# A nanobody on the helix-and-loop face of a putative acetyltransferase

## The target and its site

The target is a putative acetyltransferase, and the chain modelled here may be only one domain of it. Enzymes of this broad class transfer an acetyl group from acetyl-CoA to a substrate. The binder is a nanobody, numbered sequentially along the chain shown rather than by an antibody scheme. Every structure and every outcome below was computed; none was measured at the bench.

Target sequence: MEVIHDKVNNRFVINIDGLDSFVEYSLNEKEMNLYHTYTPPQLRGKGLAEKVVLSAIEYAKENSLKVIPSCSYVAVFMQRHPEYSELLK

Starting nanobody sequence: EVQLVESGGGLVQAGGFLRLSCELRGSTSDNDSVAWFRQAPGKEREFVAGMDETTHLREFVKGRFTISRDNAKSTVYLQMSSLKPEDTAIYFCARQVLLNSGNGVYLRIYWGRGTQVTVSS

Co-folded model of the target and the binder:
């Protein structure tokens, strides 16, 4: 399953059987604000939220962006992955 | 106020050992994670090792370094073995603290001032 960077809708998304698991962001200067994550109930327990968030964070790293973890899932993810802590403001 | 105090750096010959300490002061959070980073002259700061409070100890960097935590002493350690001249750098500890406010969750990072490690051949 591949994560798609949907730049039109400002999100990283995985589609499975017509259902989307995603993280949404906004960009301001050099900051990527990850403000909303969603995984449909039918797709839960498959690690999809982790995959879309990881892709967003790797994109931020590659593009010298700071990450603002505005939703609780992303904040917990950042705490569980201290290797990305320097991306925090 | 959260403060991180590194110690244990110094000059050591190649093949030697050092244990770095990071004392975690002023924190009441149960939701933190701690990591060690290093920065050599002319290079970007890079991740060395890290752990969170509630999950697995993660060992990183070719099996020569390990990270551990002593909660009774509020201290995180970086045990370095088989040191090489390429390990020469300033070593920083960093702590993520999850803060709650009435309207949101804030994740804040705190950095120590760093401790110099110099490995001579």
């Amino acid at each position: 399953m591949e994560v798609i960077h949907d730049k039109v809708n400002n999100r990283f998304v995985i589609n499975i059987d017509g259902l989307d698991s995603f993280v949404e962001y906004s960009l301001n200067e050099k900051e990527m604000n990850l403000y909303h994550t969603y995984t449909p109930p039918q797709l839960r327990g498959k690690g999809l939220a982790e995959k879309v968030v990881l892709s967003a964070i790797e994109y931020a790293k590659e593009n010298s962006l700071k990450v603002i973890p505005s939703c609780s899932y992303v904040a917990v993810f950042m705490q569980r992955h201290p290797e990305y802590s320097e991306l925090l403001k | 106020e959260v403060q991180l105090v590194e110690s244990g750096g110094g000059l050591v010959q190649a093949g030697g050992f050092l244990r770095l300490s990071c004392e975690l002061r002023g924190s009441t959070s149960d939701n933190d994670s701690v990591a060690w980073f290093r920065q050599a002259p002319g290079k970007e700061r890079e991740f060395v090792a890290g752990m969170d409070e509630t999950t697995h100890l993660r060992e990183f960097v070719k099996g020569r370094f390990t990270i551990s935590r002593d909660n009774a002493k509020s201290t995180v350690y970086l045990q370095m073995s088989s040191l090489k001249p390429e390990d020469t750098a300033i070593y920083f500890c960093a702590r993520q603290v999850l803060l709650n406010s009435g309207n949101g969750v804030y994740l804040r990072i705190y950095w120590g001032r760093g401790t110099q490690v110099t490995v001579s051949s």

The site combines helix, loop and a little strand. Ala75, Met78, Gln79 and Arg80 lie in helix, as do Ser85 and Glu86. His81, Pro82 and Glu83 form the loop between them, Leu88 and Lys89 lie in a loop at the chain's end, and Pro69 comes from a strand. The surface is therefore mixed: greasy patches at Met78, Pro82 and Leu88, exposed polar backbone around Gln79, acids at Glu83 and Glu86, and bases at Arg80 and Lys89.

In the starting model, CDR1 and CDR3 of the nanobody met at Gln79. The side chains of Ser33 and Gln96 hydrogen-bonded to target backbone there, Leu107 covered the nonpolar patch, and framework residues Phe37, Phe47 and Trp111 lay along Pro82, Glu83 and Glu86. This design was the first reference.

## CDR3 at Leu88, and the loops facing Pro82 and Arg80

The first variant carried I109R. Ile109, in CDR3, packed against the target's Ser85 and Leu88. The substitution was predicted to hurt binding, and the reference stayed as it was. The model gave no pose reliable enough to show where Arg109 went. A likely reason is that a charged side chain replaced a nonpolar one beside Leu88.

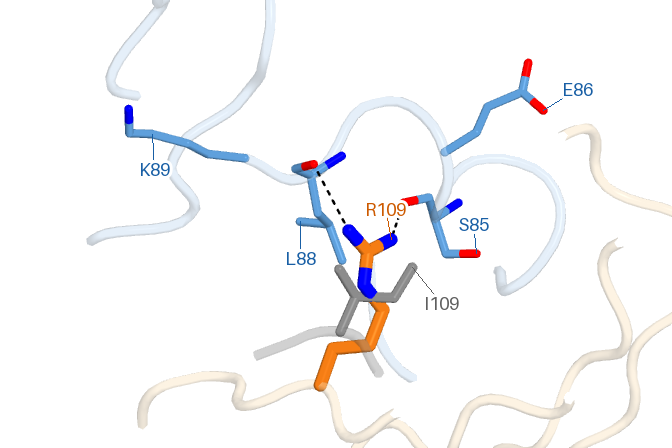
Close-up of I109R near the target's Ser85, Glu86, Leu88 and Lys89, with the old side chain in gray, the new one in orange and target residues in blue. Dashes in these pictures mark polar contacts in a single prediction; some don't hold up in repeat predictions, and the text doesn't count them.

Next came H56Y, in CDR2. His56 made no lasting contact with the target. The H56Y variant was predicted to engage the target far less strongly than the reference did, so His56 was kept. The new side chain could not be placed with confidence, and the contacts offer no explanation for so large a loss.

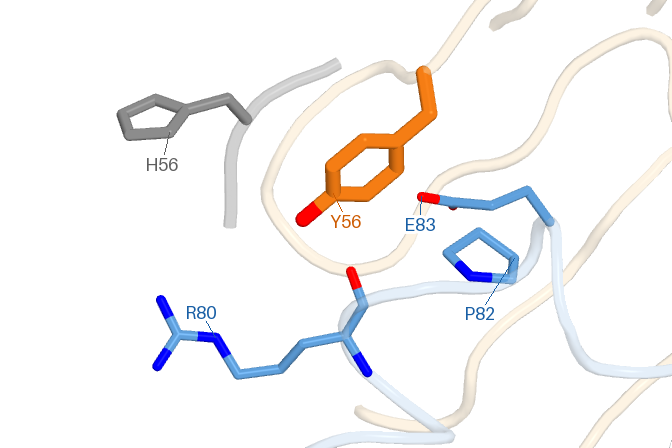
Close-up of H56Y, the variant laid onto the earlier design's pose, near the target's Arg80, Pro82 and Glu83.

V34L altered CDR1, where Val34 only grazed the target's Pro82. Swapped into the reference, the substitution was predicted to impair binding, and Val34 remained. No trustworthy position emerged for Leu34. The added bulk may have suited this spot poorly.

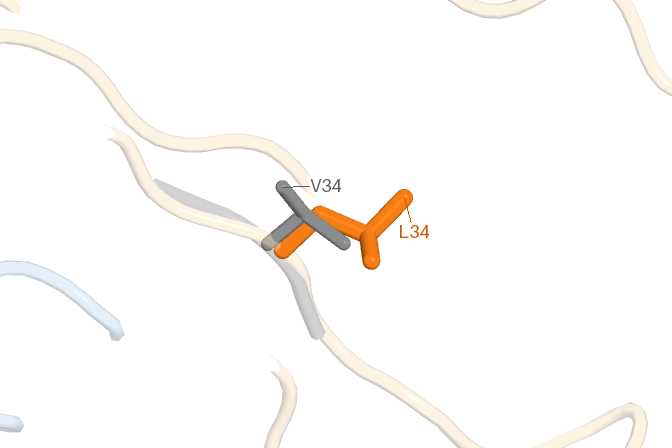
Close-up of V34L, with no target residue near enough to be drawn.

M51W placed a large aromatic residue in CDR2, where Met51 had just touched Pro82. The change was predicted to hurt binding and was not carried forward. Trp51 had no dependable pose either; its size is the plainest suspect.

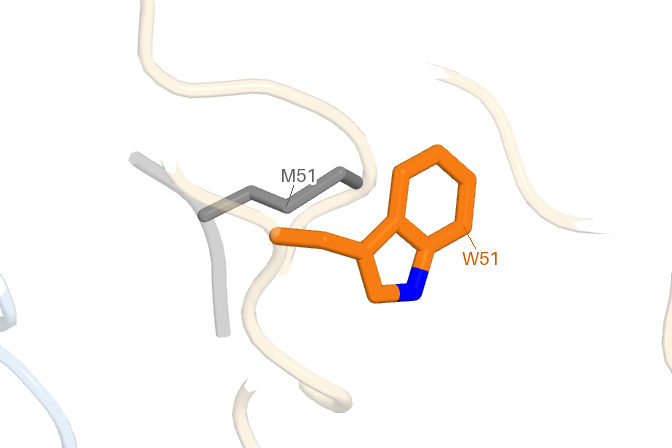
Close-up of M51W, with no target residue near enough to be drawn.

R58K exchanged one basic CDR2 residue for another. Arg58 had brushed the target's Arg80. The R58K variant was predicted to engage the target more strongly than the reference did, and with Lys58 it became the new reference. Lys58 made no stable contact in this model, so the contacts do not account for the gain. Easing two like charges apart at Arg80 is one possible contribution.

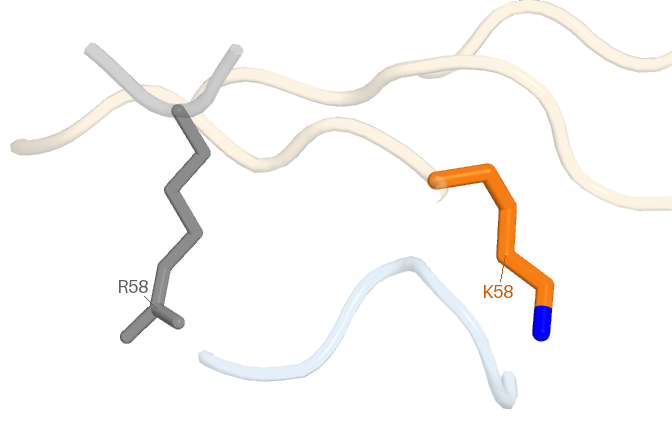
Close-up of R58K, the old binder laid onto the new pose, with no target residue near enough to be drawn.

## CDR3 between Gln79 and Leu88

V97A trimmed a CDR3 side chain that had no steady contact with the target. Swapped into the reference, it was predicted to impair binding severely, and Val97 was retained. Ala97 skimmed Gln79, the backbone of neighboring Gln96 hydrogen-bonded to Gln79, and Leu98 came to rest on Ala75 and Gln79. These added contacts do not explain the loss.

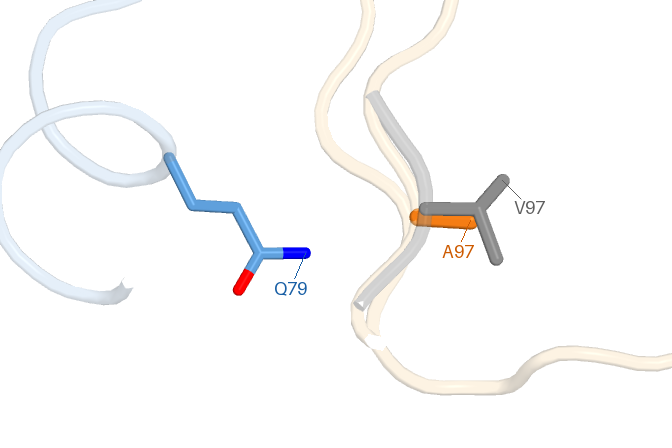
Close-up of V97A near the target's Gln79.

I109R was then made again, now with Lys58 in the background. Ile109 still packed on Ser85 and Leu88. The substitution was again predicted to hurt binding, and Ile109 stayed. This time Arg109 could be placed: its side chain hydrogen-bonded to the backbone of Ser85 and Leu88 and lay against Leu88. Elsewhere, however, the side chains of His56 and Gln96 lost hydrogen bonds to the backbone of Arg80 and Gln79, and the binder's Lys58 sat near the target's Lys61, a like charge. The new bonds at Arg109 probably did not repay those costs.

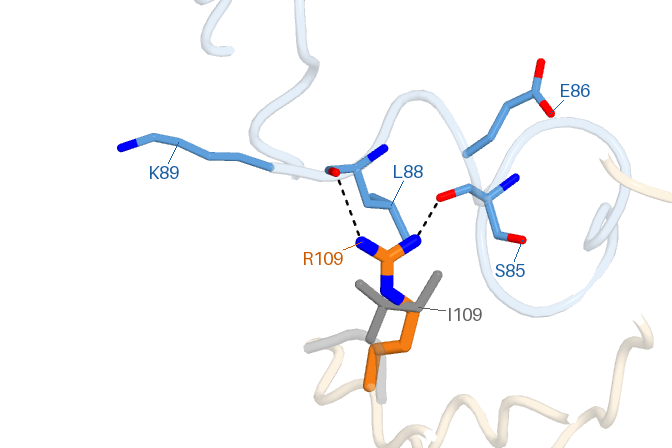
Close-up of I109R in the Lys58 background, near the target's Ser85, Glu86, Leu88 and Lys89.

## CDR1 over Gln79

N31T + S33A changed two CDR1 residues at once. The backbone of Asn31 hydrogen-bonded to Gln79; the side chain of Ser33 hydrogen-bonded to the backbone of Gln79 and also packed against that residue. The double variant was predicted to engage the target more strongly than the reference did, and both substitutions were carried forward. Thr31 held no steady contact, Ala33 kept only the packing on Gln79, and Ile109 gained contact with Lys89. Since hydrogen bonds were lost, the contacts do not explain the improvement, nor can it be assigned to either substitution.

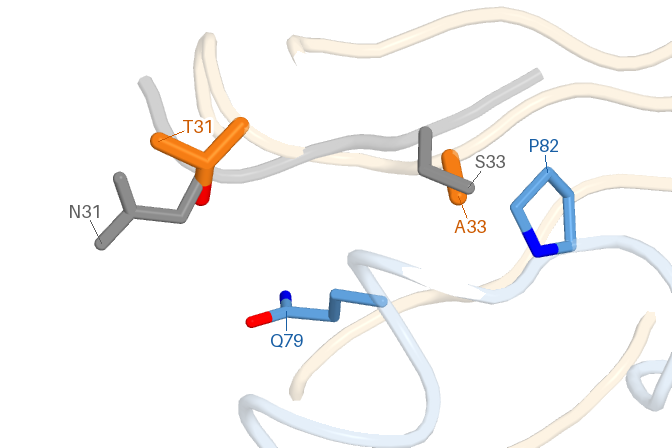
Close-up of N31T + S33A near the target's Gln79 and Pro82.

## The end of the target chain and the flanking loops

I109V shortened the CDR3 side chain that now packed on Ser85, Leu88 and Lys89, while the backbone at position 109 hydrogen-bonded to that of Lys89. Swapped into the reference, the substitution was predicted to boost binding, and Val109 joined the reference. It kept the packing on Ser85 and Leu88 and the backbone bond to Lys89, giving up only the side-chain contact with Lys89. A smaller nonpolar group probably fits here at least as well.

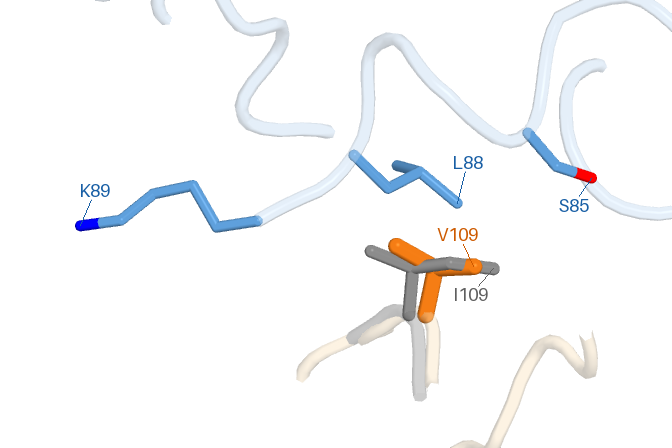
Close-up of I109V near the target's Ser85, Leu88 and Lys89.

H56Y + V97A paired two substitutions at positions where neither His56 nor Val97 held the target steadily. The pair was predicted to hurt binding, and the reference was unchanged. Tyr56 just reached Arg80, and Ala97 made no lasting contact. The contacts say little about why, and the pair does not show how the loss was shared.

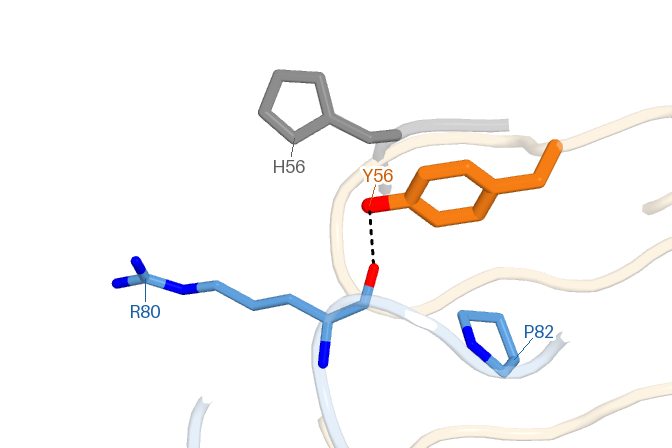
Close-up of H56Y from the H56Y + V97A variant, the old binder laid onto the new pose, near the target's Arg80 and Pro82.

V109R put arginine where Val109 packed on Ser85 and Leu88 and shared a backbone hydrogen bond with Lys89. The variant was predicted to engage the target far less strongly than the reference did, so Val109 held its place. No credible pose was found for the arginine. Positive charge close to Lys89, in place of a nonpolar group, is a reasonable explanation.

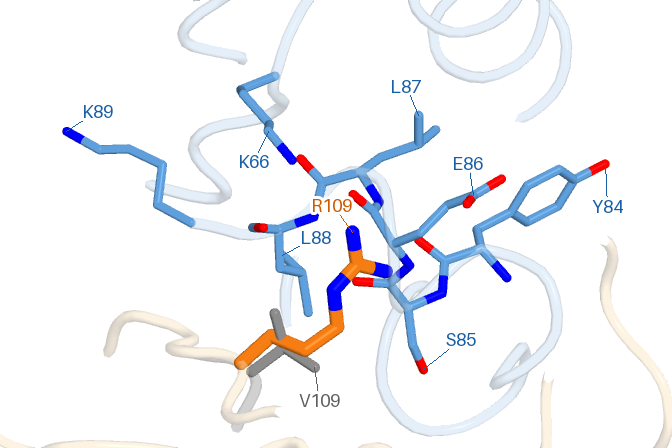
Close-up of V109R, the variant laid onto the earlier design's pose, near target residues including Ser85, Leu88 and Lys89.

V105L enlarged a CDR3 residue that did not touch the target steadily. Swapped into the reference, it was not predicted to alter binding appreciably, and it was not carried forward. Leu105 also stayed clear of the target. The binder's Glu53 gained a salt bridge with Arg80, yet that brought no evident benefit.

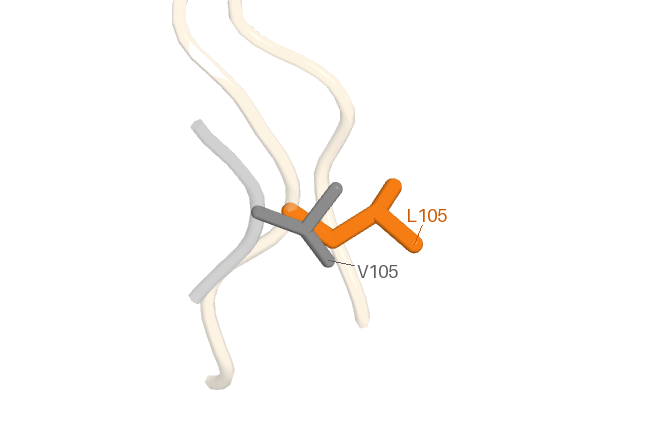
Close-up of V105L, with no target residue near enough to be drawn.

## From CDR1 across Gln79 to Glu83

V34Y returned to the CDR1 residue that skimmed Pro82. The change was predicted to hurt binding badly, and Val34 stayed. Tyr34 still only skimmed Pro82, although the backbone of Thr31 now hydrogen-bonded to Gln79, Phe37 packed on Glu83 and Leu98 on Gln79. Those gains do not explain the result; as with leucine here, excess size is a plausible cause.

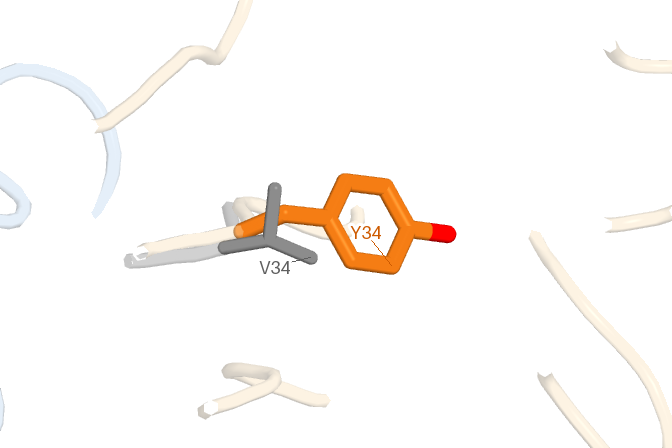
Close-up of V34Y, with no target residue near enough to be drawn.

Q96L removed a polar side chain from the middle of CDR3. Gln96 hydrogen-bonded through its side chain to the backbone of Met78 and Gln79 and to Ser85, and it packed on Leu88. The variant was predicted to engage the target less strongly than the reference did, and Gln96 was kept. Leu96 packed on Gln79, Pro82 and Ser85, with its backbone bonded to Gln79, and Leu98 moved onto Ala75, Val76 and Gln79. Leu107 lost Pro69, and Val109 lost its backbone bond to Lys89. Leucine's side chain cannot hydrogen-bond, which probably outweighed the extra packing.

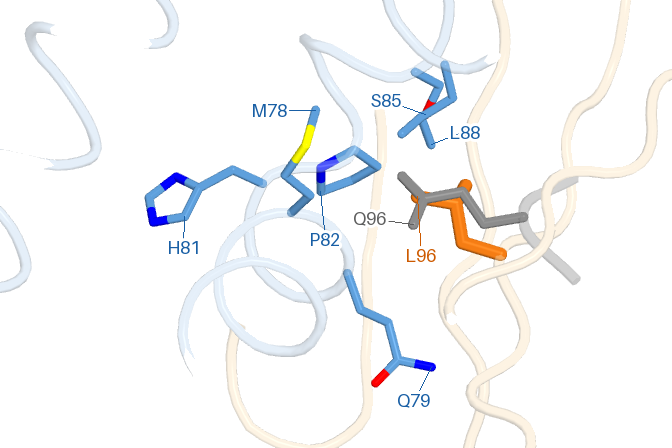
Close-up of Q96L near the target's Met78, Gln79, His81, Pro82, Ser85 and Leu88.

H56Y + V109R joined a CDR2 substitution to one in CDR3. His56 had no stable contact, while Val109 packed on Ser85 and Leu88 and bonded to the backbone of Lys89. Swapped into the reference, the pair was predicted to impair binding severely, and neither was retained. Neither new side chain could be located reliably. Arginine beside Lys89 may again have contributed, but the pair does not isolate it.

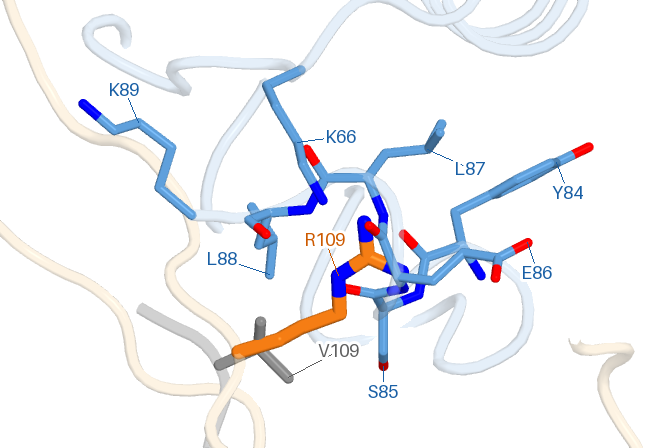
Close-up of V109R from the H56Y + V109R variant, laid onto the earlier design's pose, near target residues including Ser85, Leu88 and Lys89.

G50W + K58D changed two CDR2 positions. Gly50 grazed Pro82. Lys58, in the reference as it then stood, hydrogen-bonded to His81 and both packed on and formed a salt bridge with Glu83. The pair was predicted to hurt binding badly and was left out. Trp50 packed on Pro82, but Asp58 held nothing steadily, Ala33 lost Gln79 and Phe47 lost Pro82. Contacts gained by Phe37, Leu98 and Leu107 did not offset this. Replacing a positive charge with a negative one near Glu83 likely mattered, though the effect of Trp50 cannot be separated.

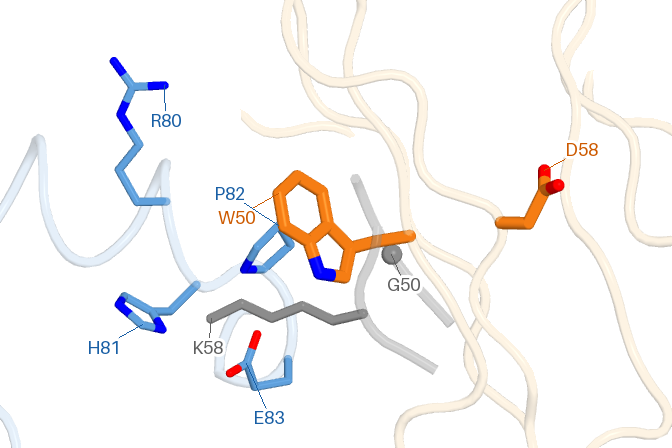
Close-up of G50W + K58D near the target's Arg80, His81, Pro82 and Glu83.

K58Y replaced the same lysine, with its bonds to His81 and Glu83, by a neutral aromatic residue. The variant was predicted to engage the target far less strongly than the reference did, and Lys58 remained. The side chain of Tyr58 hydrogen-bonded to the backbone of Arg80 and packed on Pro82, while Glu53 packed on Gln79 and paired with Arg80. Tyrosine cannot replace the salt bridge to Glu83, the likeliest reason for the loss.

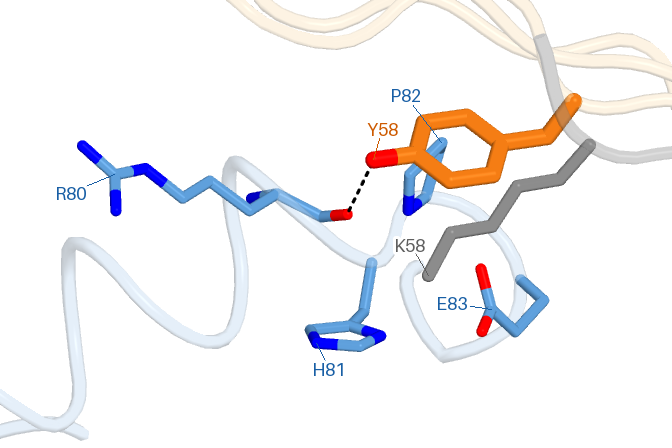
Close-up of K58Y near the target's Arg80, His81, Pro82 and Glu83.

## The whole interface

The best design overall was the reference as it stood after I109V. It differs from the start by N31T, S33A, R58K and I109V, and it was predicted to bind far more strongly than the start, through an interface modelled with moderate confidence.

Final nanobody sequence: EVQLVESGGGLVQAGGFLRLSCELRGSTSDTDAVAWFRQAPGKEREFVAGMDETTHLKEFVKGRFTISRDNAKSTVYLQMSSLKPEDTAIYFCARQVLLNSGNGVYLRVYWGRGTQVTVSS

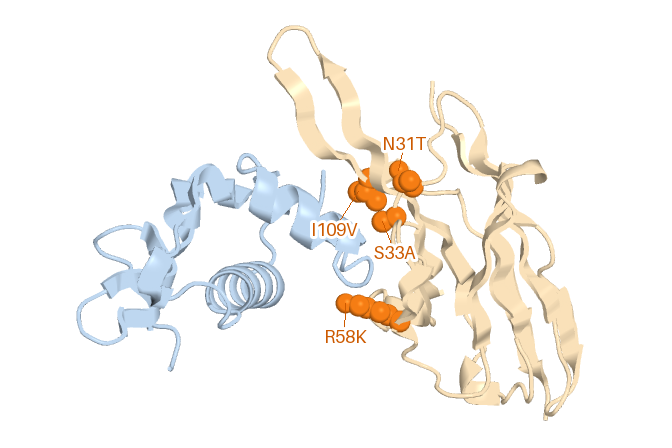
The whole final complex, with the target in pale blue, the binder in pale orange and the side chains that differ from the start as orange spheres.

## What this target wants from a binder

The predictions favor a compact, nonpolar side chain at position 109, against Ser85 and Leu88. Valine did better than isoleucine, and arginine lost ground in every background, even when it found hydrogen bonds.

Position 96 favors glutamine, whose side chain can bond to the exposed backbone of Met78 and Gln79; leucine gained packing and still fell behind. Nearby, Leu107 covers the nonpolar patch from Pro69 to Leu88, and Phe37, Phe47 and Trp111 line Pro82 and the acids, but none of these was varied.

At position 58, lysine is favored, matched to Glu83. Tyrosine did much worse, and aspartate did too, although only alongside G50W. Arginine also trailed lysine, so positive charge alone is not the whole story.

Some positions matter with little direct contact. Val34 did better than leucine or tyrosine, Met51 better than tryptophan, and Val97 better than alanine. His56 did better than tyrosine when tested alone, and both pairs containing H56Y also lost. Position 105 tolerated leucine. In CDR1, Thr31 and Ala33 are favored as a pair, with their separate effects unknown.

The main things to avoid are arginine near Lys89, loss of the lysine facing Glu83, and added bulk in CDR1 or CDR2 where the binder only skims Pro82. New contacts alone are a poor guide: several variants gained them and were still predicted to bind less well.